# Designing an antibody against ComEA

The target is the competence protein ComEA from Idiomarinaceae, and the binder is an antibody Fv. The site is a mostly helical patch in the target's C-terminal half.

Target sequence: MLYKTLMFASLLTPMAFTAPALAEPWQPAQAQAEAAQQAKVNINHASAEQLAHALRGVGMARAQAIIELRERLGGFTEIEQLLQVKGLGIRTLENNKDKIEL

Starting design: VH: EVQLVQSGAEVKKPGSSVKVSCKASGYTYRFNAVSWVRQAPGQGLEWMGEIVEELGIPYYAQKFQGRVTITADESTSTAYMELSSLRSEDTAVYYCARYKVGDPSDTYWGQGTLVTVSS VL: NFMLTQPHSVSESPGKTVTISCTRSSGSIDDVSVQWYQQRPGSAPTTVIYRNSERPSGVPDRFSGSIDSSSNSASLTISGLKTEDEADYYCQSYEDSTDAGVFGGGTKLTVL

Computed backbone of the complex, before any changes:
């Protein structure tokens, strides 16, 4: 009597709550959006390590200079402001522009 | 409509300097590069240098390092190229070109300035 | 520092296709972006290709740019040749370490 009712309710209940809400439509789309966002670096919030990792041709010394410039400016408003970092030229900026967000 | 107007032709003696101007009108982009390119008679194009106008940051060809000075006055949308210690080999048409940093899809060229160096 | 080498001249008949090469002397062509300029006699240059293969607004789609890694070269291809295409053509790029521009020697295109 009780075990038959519990068995049917338990099988239907976990499938209804688990499969449609958590597994399929949310994770693939959200994972793709998160991966796309992780392909970019926010130059107003990133650490020097994150900048050096994300930006081609930018090592730790240049990444630290970016942080210092960010502090002097009170934040970046334009990506071209990065050109004020010594050794960060137009080609370095151009090659990384798709990886940068503000 | 964007136009780049350069200063007029100049005749110079060897050992002197020349300063060519390049004024943009109708321009609305921010963060621009202004390049300087010369062409001797019957020869190809030779890149001299460029400047990021709003930042005053110049870049020079190694050949001209020490002889060329590129400056800009953002308030008048005018860039300048000064070439010192002129020789007869510096006789050329000098062009300016302007483009948005990181996006050269719209590049504008000045009409050219003939600089003749003769004794 | 590298050089960009172009043929001195090329020629082809109206309606045909021509390809102008631009070979990088040292380092990889894949490490730079290549621009192409057209210059008619007595005129300033104009851009026909930027970033290897992109066309500015107003440039006809019969102008195309490409990169060939195996020959270490860029190419400008002009299809459906017209007599007004007769001009000098220059490839151009930049040295990464100095941001210095580099022009090829130029190619005179004759449309016969």
């Amino acid at each position: 009597m009780l075990y038959k009712t519990l068995m049917f309710a338990s099988l239907l209940t976990p499938m209804a709550f688990t499969a449609p809400a958590l597994a399929e439509p949310w994770q693939p789309a959200q994972a793709q959006a998160e991966a796309a966002q992780q392909a970019k670096v926010n130059i107003n919030h990133a650490s020097a390590e994150q900048l050096a990792h994300a930006l081609r041709g930018v090592g730790m010394a240049r990444a630290q200079a970016i942080i210092e410039l960010r502090e002097r400016l009170g934040g970046f408003t334009e990506i071209e402001q990065l050109l004020q970092v010594k050794g960060l030229g137009i080609r370095t900026l151009e090659n990384n522009k798709d990886k940068i967000e503000l | 409509e964007v136009q780049l107007v350069q200063s007029g032709a100049e005749v110079k003696k060897p050992g002197s300097s020349v300063k060519v101007s390049c004024k943009a009108s109708g321009y609305t982009y921010r963060f621009n590069a202004v390049s300087w390119v010369r062409q001797a008679p019957g020869q190809g194009l030779e890149w001299m240098g460029e400047i990021v106008e709003e930042l005053g940051i110049p870049y020079y060809a190694q050949k001209f390092q020490g002889r060329v000075t590129i400056t800009a006055d953002e308030s008048t949308s005018t860039a300048y190229m000064e070439l010192s210690s002129l020789r007869s080999e510096d006789t050329a048409v000098y062009y300016c070109a302007r483009y948005k940093v990181g996006d050269p899809s719209d590049t504008y060229w000045g009409q050219g300035t003939l600089v003749t160096v003769s004794s | 520092n590298f050089m960009l080498t172009q043929p001195h001249s090329v020629s082809e008949s109206p309606g045909k296709t021509v390809t102008i090469s631009c070979t990088r002397s040292s380092g990889s062509i894949d490490d730079v972006s290549v621009q192409w300029y057209q210059q008619r006699p007595g005129s300033a240059p104009t851009t026909v290709i930027y970033r290897n293969s992109e066309r500015p607004s107003g440039v006809p789609d019969r102008f195309s740019g490409s990169i060939d890694s195996s020959s270490n070269s860029a190419s400008l291809t002009i299809s459906g040749l017209k007599t007004e295409d007769e001009a000098d053509y220059y490839c151009q790029s930049y040295e990464d370490s100095t941001d210095a521009g580099v022009f090829g020697g130029g190619t005179k295109l004759t449309v016969l």

The site combines hydrophobic residues (Ile79, Leu83, Ile90, Leu93) with charged ones, including Glu78, Glu80, Arg91, Glu94 and Lys97. Antibody residues are always marked VH or VL and numbered sequentially along each chain; unmarked residues belong to the target. All structures and changes in binding described here are computed, not measured.

## 1. VH p.Tyr59Phe

Problem: How does VH p.Tyr59Phe change affinity for the target?

Solution: It probably lowers it. In CDR-H2, tyrosine rests against Ile90. Phenylalanine keeps that contact and adds Gly89, so the contacts do not explain the cost of removing the hydroxyl. The starting design remains the current lead.

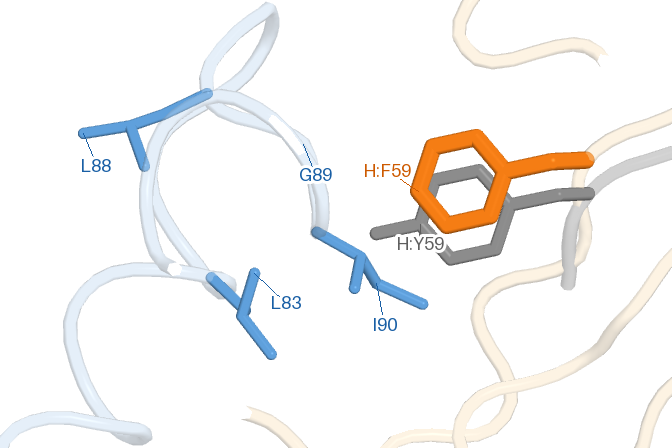
VH p.Tyr59Phe, with the old side chain in gray, the new one in orange, and target Leu83, Leu88, Gly89 and Ile90 in blue. The close-ups each come from a single predicted structure, whose polar contacts are dashed; only those that persist from model to model count as bonds in the text.

## 2. VL p.Arg51Trp and VL p.Tyr94Asp

Problem: Is the variant with VL p.Arg51Trp and VL p.Tyr94Asp going to bind worse?

Solution: Yes, it is predicted to bind far worse, and is dropped. Beforehand, VL Arg51 in CDR-L2 lies near the like-charged Lys97, and VL Tyr94 in CDR-L3 leans on Arg91. The variant cannot be placed reliably on the target, so its contacts are unknown and neither edit can be singled out.

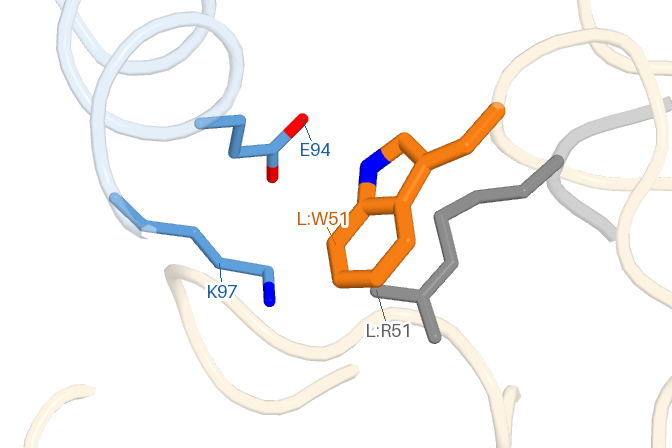
VL p.Arg51Trp with target Glu94 and Lys97.

## 3. VH p.Val52Ile and VL p.Asp99Ser

Problem: Can VH p.Val52Ile with VL p.Asp99Ser be regarded as beneficial for engaging the target?

Solution: No, the pair is computed to be highly detrimental, and is discarded. In the current lead, VH Val52 in CDR-H2 touches Leu83 and Ile90, while VL Asp99 in CDR-L3 forms a salt bridge with Arg91 and hydrogen-bonds to its backbone. Crowding or lost charge could be responsible, but the variant yields no trustworthy complex to inspect.

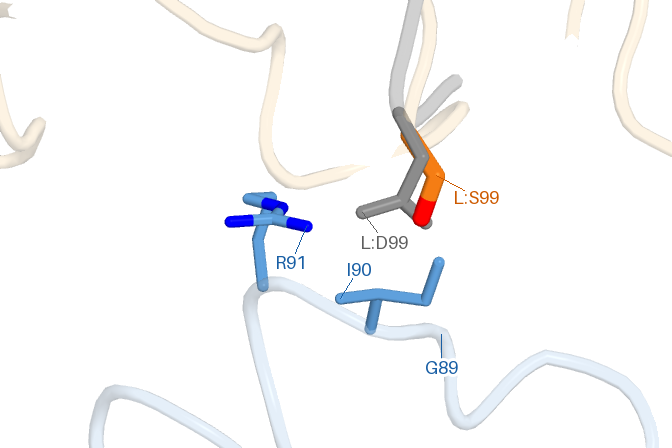
VL p.Asp99Ser with target Gly89, Ile90 and Arg91.

## 4. VL p.Tyr94Asn

Problem: Which tag fits the VL p.Tyr94Asn variant: better, worse or tie?

Solution: Worse, by a large predicted margin. Asparagine still touches Arg91 and adds a hydrogen bond to it, but the salt bridge from VL Asp99 to Arg91 disappears. New contacts elsewhere with Arg56, Glu94 and Asn95 do not compensate. The tyrosine stays; its broad ring may help position Arg91 among its partners.

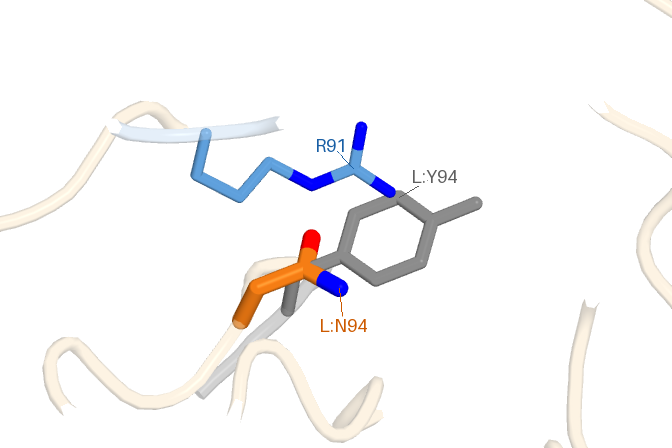
VL p.Tyr94Asn with target Arg91.

## 5. VH p.Tyr59Glu and VL p.Tyr94Thr

Problem: Do VH p.Tyr59Glu and VL p.Tyr94Thr compromise recognition?

Solution: Yes, modelled recognition suffers badly, and neither is kept. Glutamate gives up the contact with Ile90. Threonine still meets Arg91, but VH Glu50 loses its salt bridge to that residue. Removing the VL ring again coincides with disruption around Arg91, although either edit could contribute.

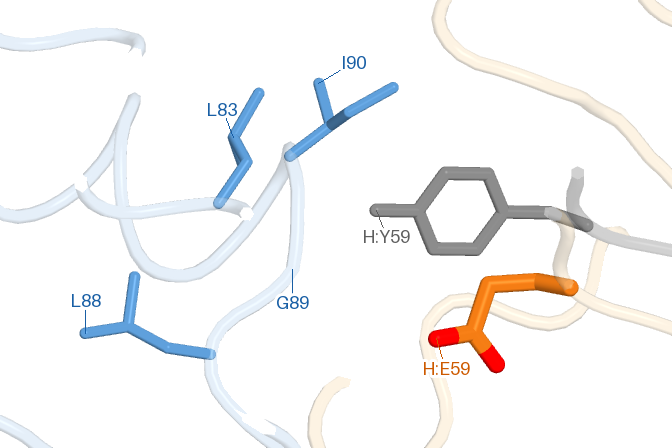
VH p.Tyr59Glu with target Leu83, Leu88, Gly89 and Ile90.

## 6. VH p.Gly102Leu

Problem: Is the VH p.Gly102Leu variant a stronger binder than the current lead, or a weaker one?

Solution: A stronger one, by prediction. In CDR-H3, glycine offers only a backbone hydrogen bond to Lys97. Leucine retains it and reaches Ile79, Glu80, Leu93 and Glu94, probably burying hydrophobic surface that glycine leaves uncovered. VL Val32 also gains contact with Arg91. This variant becomes the current lead.

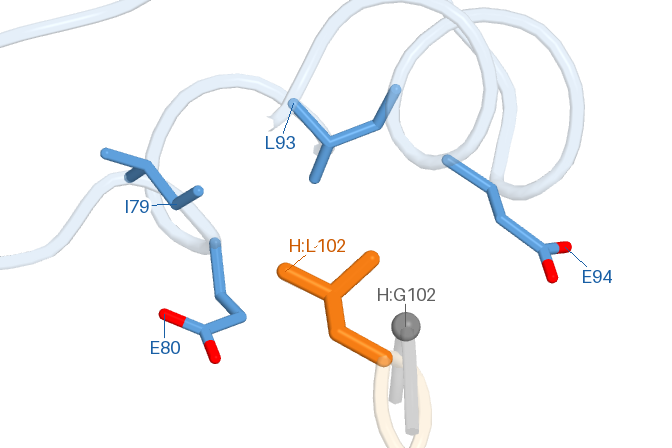
VH p.Gly102Leu with target Ile79, Glu80, Leu93 and Glu94.

## 7. VH p.Arg30Asn

Problem: What does VH p.Arg30Asn do to affinity?

Solution: It probably leaves it about unchanged. The CDR-H1 arginine pairs with Glu78, whereas asparagine finds no lasting partner. That salt bridge may be worth little, as is common where water competes for the charges. The current lead stands.

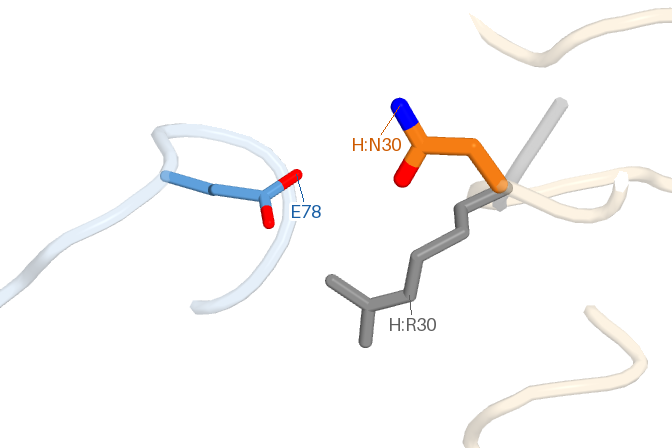
VH p.Arg30Asn with target Glu78.

## 8. VH p.Leu55Tyr

Problem: Will the VH p.Leu55Tyr variant bind the target worse?

Solution: No, it is expected to bind better, and becomes the current lead. Tyrosine preserves this CDR-H2 position's contacts with Leu83 and Gln84 and adds a hydrogen bond to Gln84. Elsewhere, VL Asp96 gains a salt bridge with Arg56, while VH Ile57 leaves Leu83 and VH Tyr59 leaves Ile90. Either the larger ring or its hydroxyl could account for the gain.

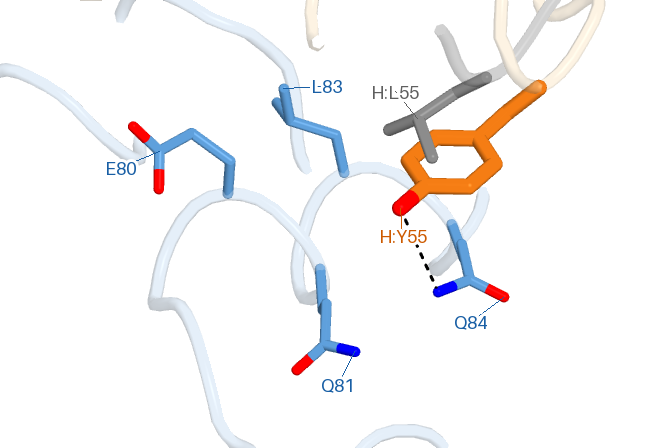
VH p.Leu55Tyr with target Glu80, Gln81, Leu83 and Gln84.

## 9. VH p.Asp106Ser

Problem: Does VH p.Asp106Ser count as beneficial for engagement?

Solution: No, it is predicted to be inconsequential, and is not adopted. Neither side chain at this CDR-H3 position makes sustained contact with the target, which plausibly explains why the charge matters little.

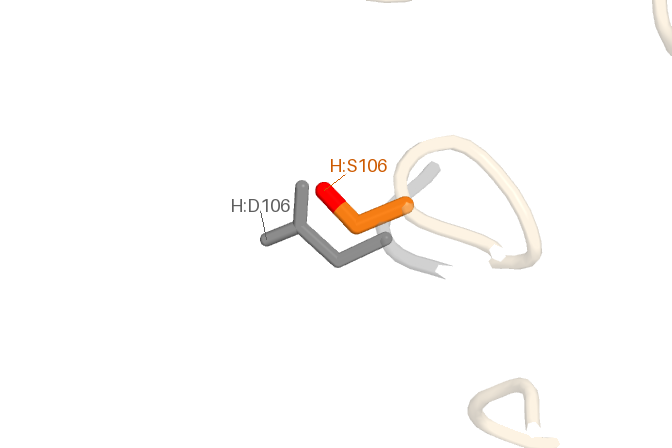
VH p.Asp106Ser, with no target residue near enough to draw.

## 10. VH p.Asn32Tyr and VH p.Tyr55Leu

Problem: How would you tag VH p.Asn32Tyr with VH p.Tyr55Leu: better, worse or tie?

Solution: Far worse in computed binding, so both are dropped. VH position 32, in CDR-H1, has no stable target partner before or after. Restoring leucine removes the hydrogen bond to Gln84, and the VL salt bridges to Glu94 and Arg56 vanish too. Undoing the earlier gain probably contributes, but the new tyrosine may do indirect harm.

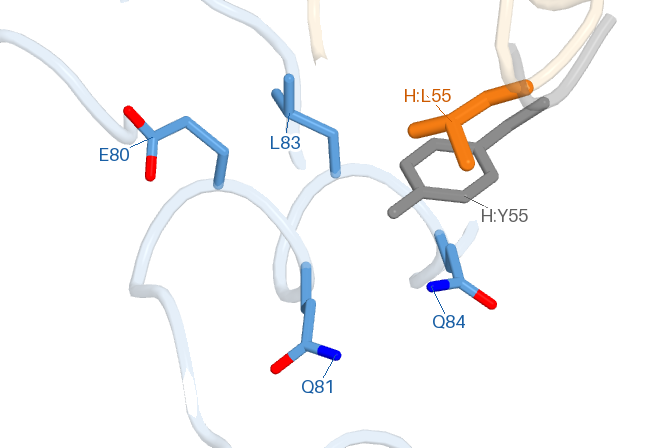
VH p.Tyr55Leu with target Glu80, Gln81, Leu83 and Gln84.

## 11. VH p.Tyr55Phe and VH p.Ile57Leu

Problem: Is recognition compromised by VH p.Tyr55Phe with VH p.Ile57Leu?

Solution: No, predicted recognition is essentially unaffected. Phenylalanine loses the hydrogen bond but lies against Gln81, Leu83 and Gln84, and leucine touches Gln84 as isoleucine does. This suggests that the ring matters more than the hydroxyl, though the second edit could mask a loss. The current lead is retained.

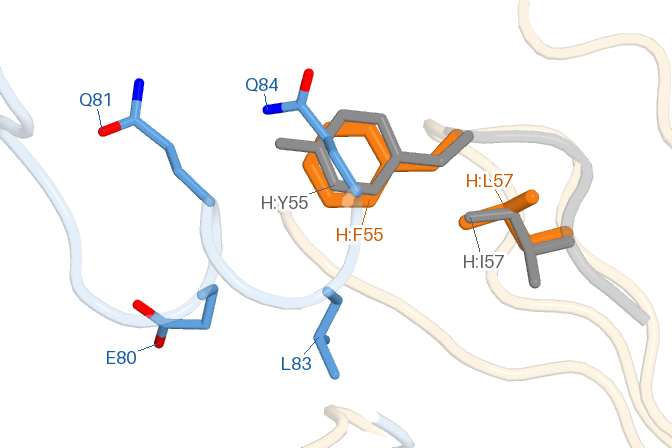
VH p.Tyr55Phe and VH p.Ile57Leu with target Glu80, Gln81, Leu83 and Gln84.

## 12. VH p.Tyr59Val

Problem: Which describes the VH p.Tyr59Val variant: stronger than the current lead, or weaker?

Solution: Neither; modelled binding is about equal, so tyrosine stays. By now it touches only Gly89, and valine makes no persistent contact. The ring seems dispensable here. The earlier phenylalanine setback arises in a different background, where this position still reaches Ile90.

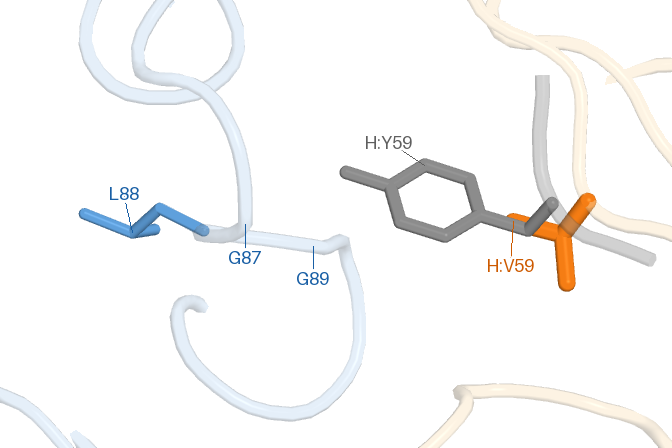
VH p.Tyr59Val with target Gly87, Leu88 and Gly89.

## 13. VH p.Leu102Val

Problem: How does affinity respond to VH p.Leu102Val?

Solution: It is predicted to fall, so leucine stays. Valine still meets Ile79, Glu80 and Leu93 but misses Glu94, and several contacts elsewhere shift. Since leucine outperforms both glycine and valine, its longer reach is a likely advantage.

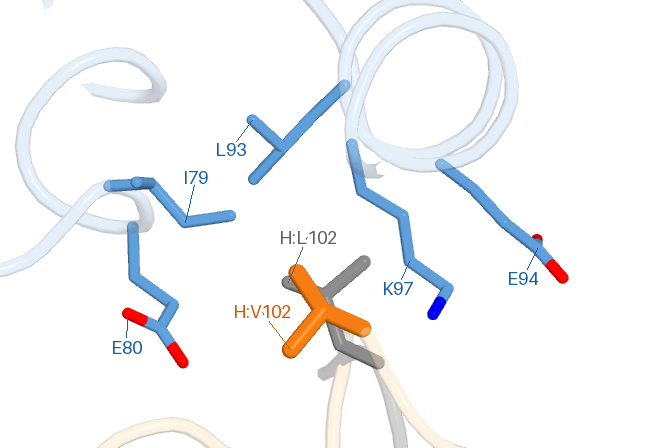
VH p.Leu102Val with target Ile79, Glu80, Leu93, Glu94 and Lys97.

## 14. VH p.Phe31Arg

Problem: Is the VH p.Phe31Arg variant going to bind worse?

Solution: No, it is expected to bind about equally. In CDR-H1, phenylalanine rests on Glu78 and Glu80; arginine keeps the Glu80 contact and forms a salt bridge with Glu78. Any benefit may be offset, because VH Tyr55 loses its hydrogen bond and VL Asp99 its packing against Arg91. The edit is not carried forward.

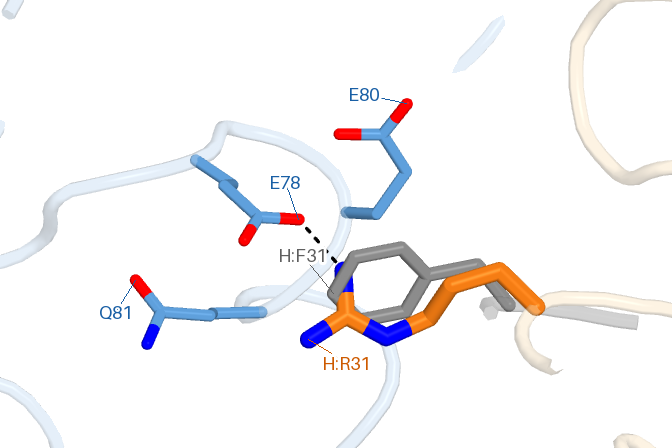
VH p.Phe31Arg with target Glu78, Glu80 and Gln81.

## 15. VH p.Glu54Ile and VH p.Val101Ile

Problem: Can VH p.Glu54Ile with VH p.Val101Ile be considered beneficial?

Solution: Yes, predicted binding improves, and both are kept. VH position 54, in CDR-H2, makes no regular target contact either way. In CDR-H3, isoleucine meets Leu83 and Ile90 just as valine does. Elsewhere, VH Tyr29 gains a hydrogen bond to Glu80, while VH Ile57 releases Gln84 and VL Asp96 releases Arg56. Fuller hydrophobic packing or less negative charge near an acidic patch could help, but neither edit is tested alone.

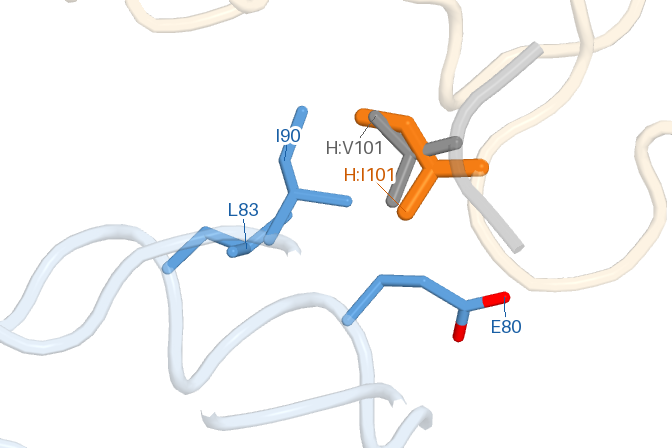
VH p.Val101Ile with target Glu80, Leu83 and Ile90.

## What ComEA wants from a binder

The best design carries VH p.Glu54Ile, VH p.Leu55Tyr, VH p.Val101Ile and VH p.Gly102Leu, and is predicted to bind far better than the start, with a confidently modelled interface.

Final design: VH: EVQLVQSGAEVKKPGSSVKVSCKASGYTYRFNAVSWVRQAPGQGLEWMGEIVEIYGIPYYAQKFQGRVTITADESTSTAYMELSSLRSEDTAVYYCARYKILDPSDTYWGQGTLVTVSS VL: NFMLTQPHSVSESPGKTVTISCTRSSGSIDDVSVQWYQQRPGSAPTTVIYRNSERPSGVPDRFSGSIDSSSNSASLTISGLKTEDEADYYCQSYEDSTDAGVFGGGTKLTVL

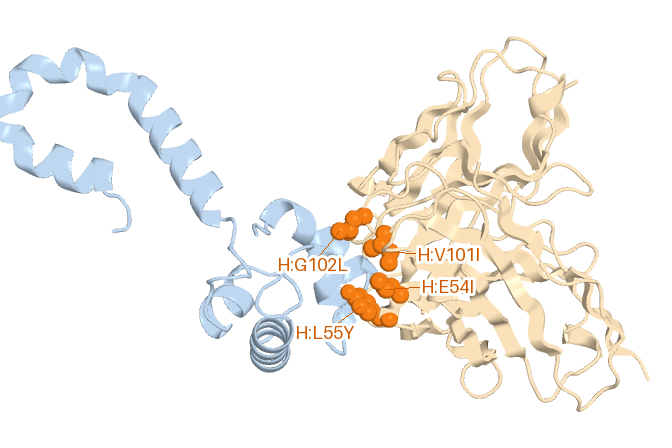
The final complex, with the target in pale blue, the binder in pale orange and the changed side chains as orange spheres.

The predictions favor ample hydrophobic coverage of the helices: leucine at VH 102 against Ile79 and Leu93, and an aromatic ring at VH 55 against Leu83 and Gln84. Isoleucines at VH 54 and VH 101 are favored as a pair, with only the latter touching the target.

They also favor keeping Arg91 surrounded by acidic and aromatic side chains: VH Glu50 supplies a salt bridge, VH Tyr99 and VL Tyr94 supply hydrogen bonds, and VL Asp99 lies alongside. By contrast, the charge changes tried at VH 30, VH 31 and VH 106 make little predicted difference.

The predictions argue against shortening VH Leu102 or disturbing Arg91's partners. Every variant that replaces VL Tyr94 or VL Asp99 fares far worse, although only VL p.Tyr94Asn shows this with a single edit.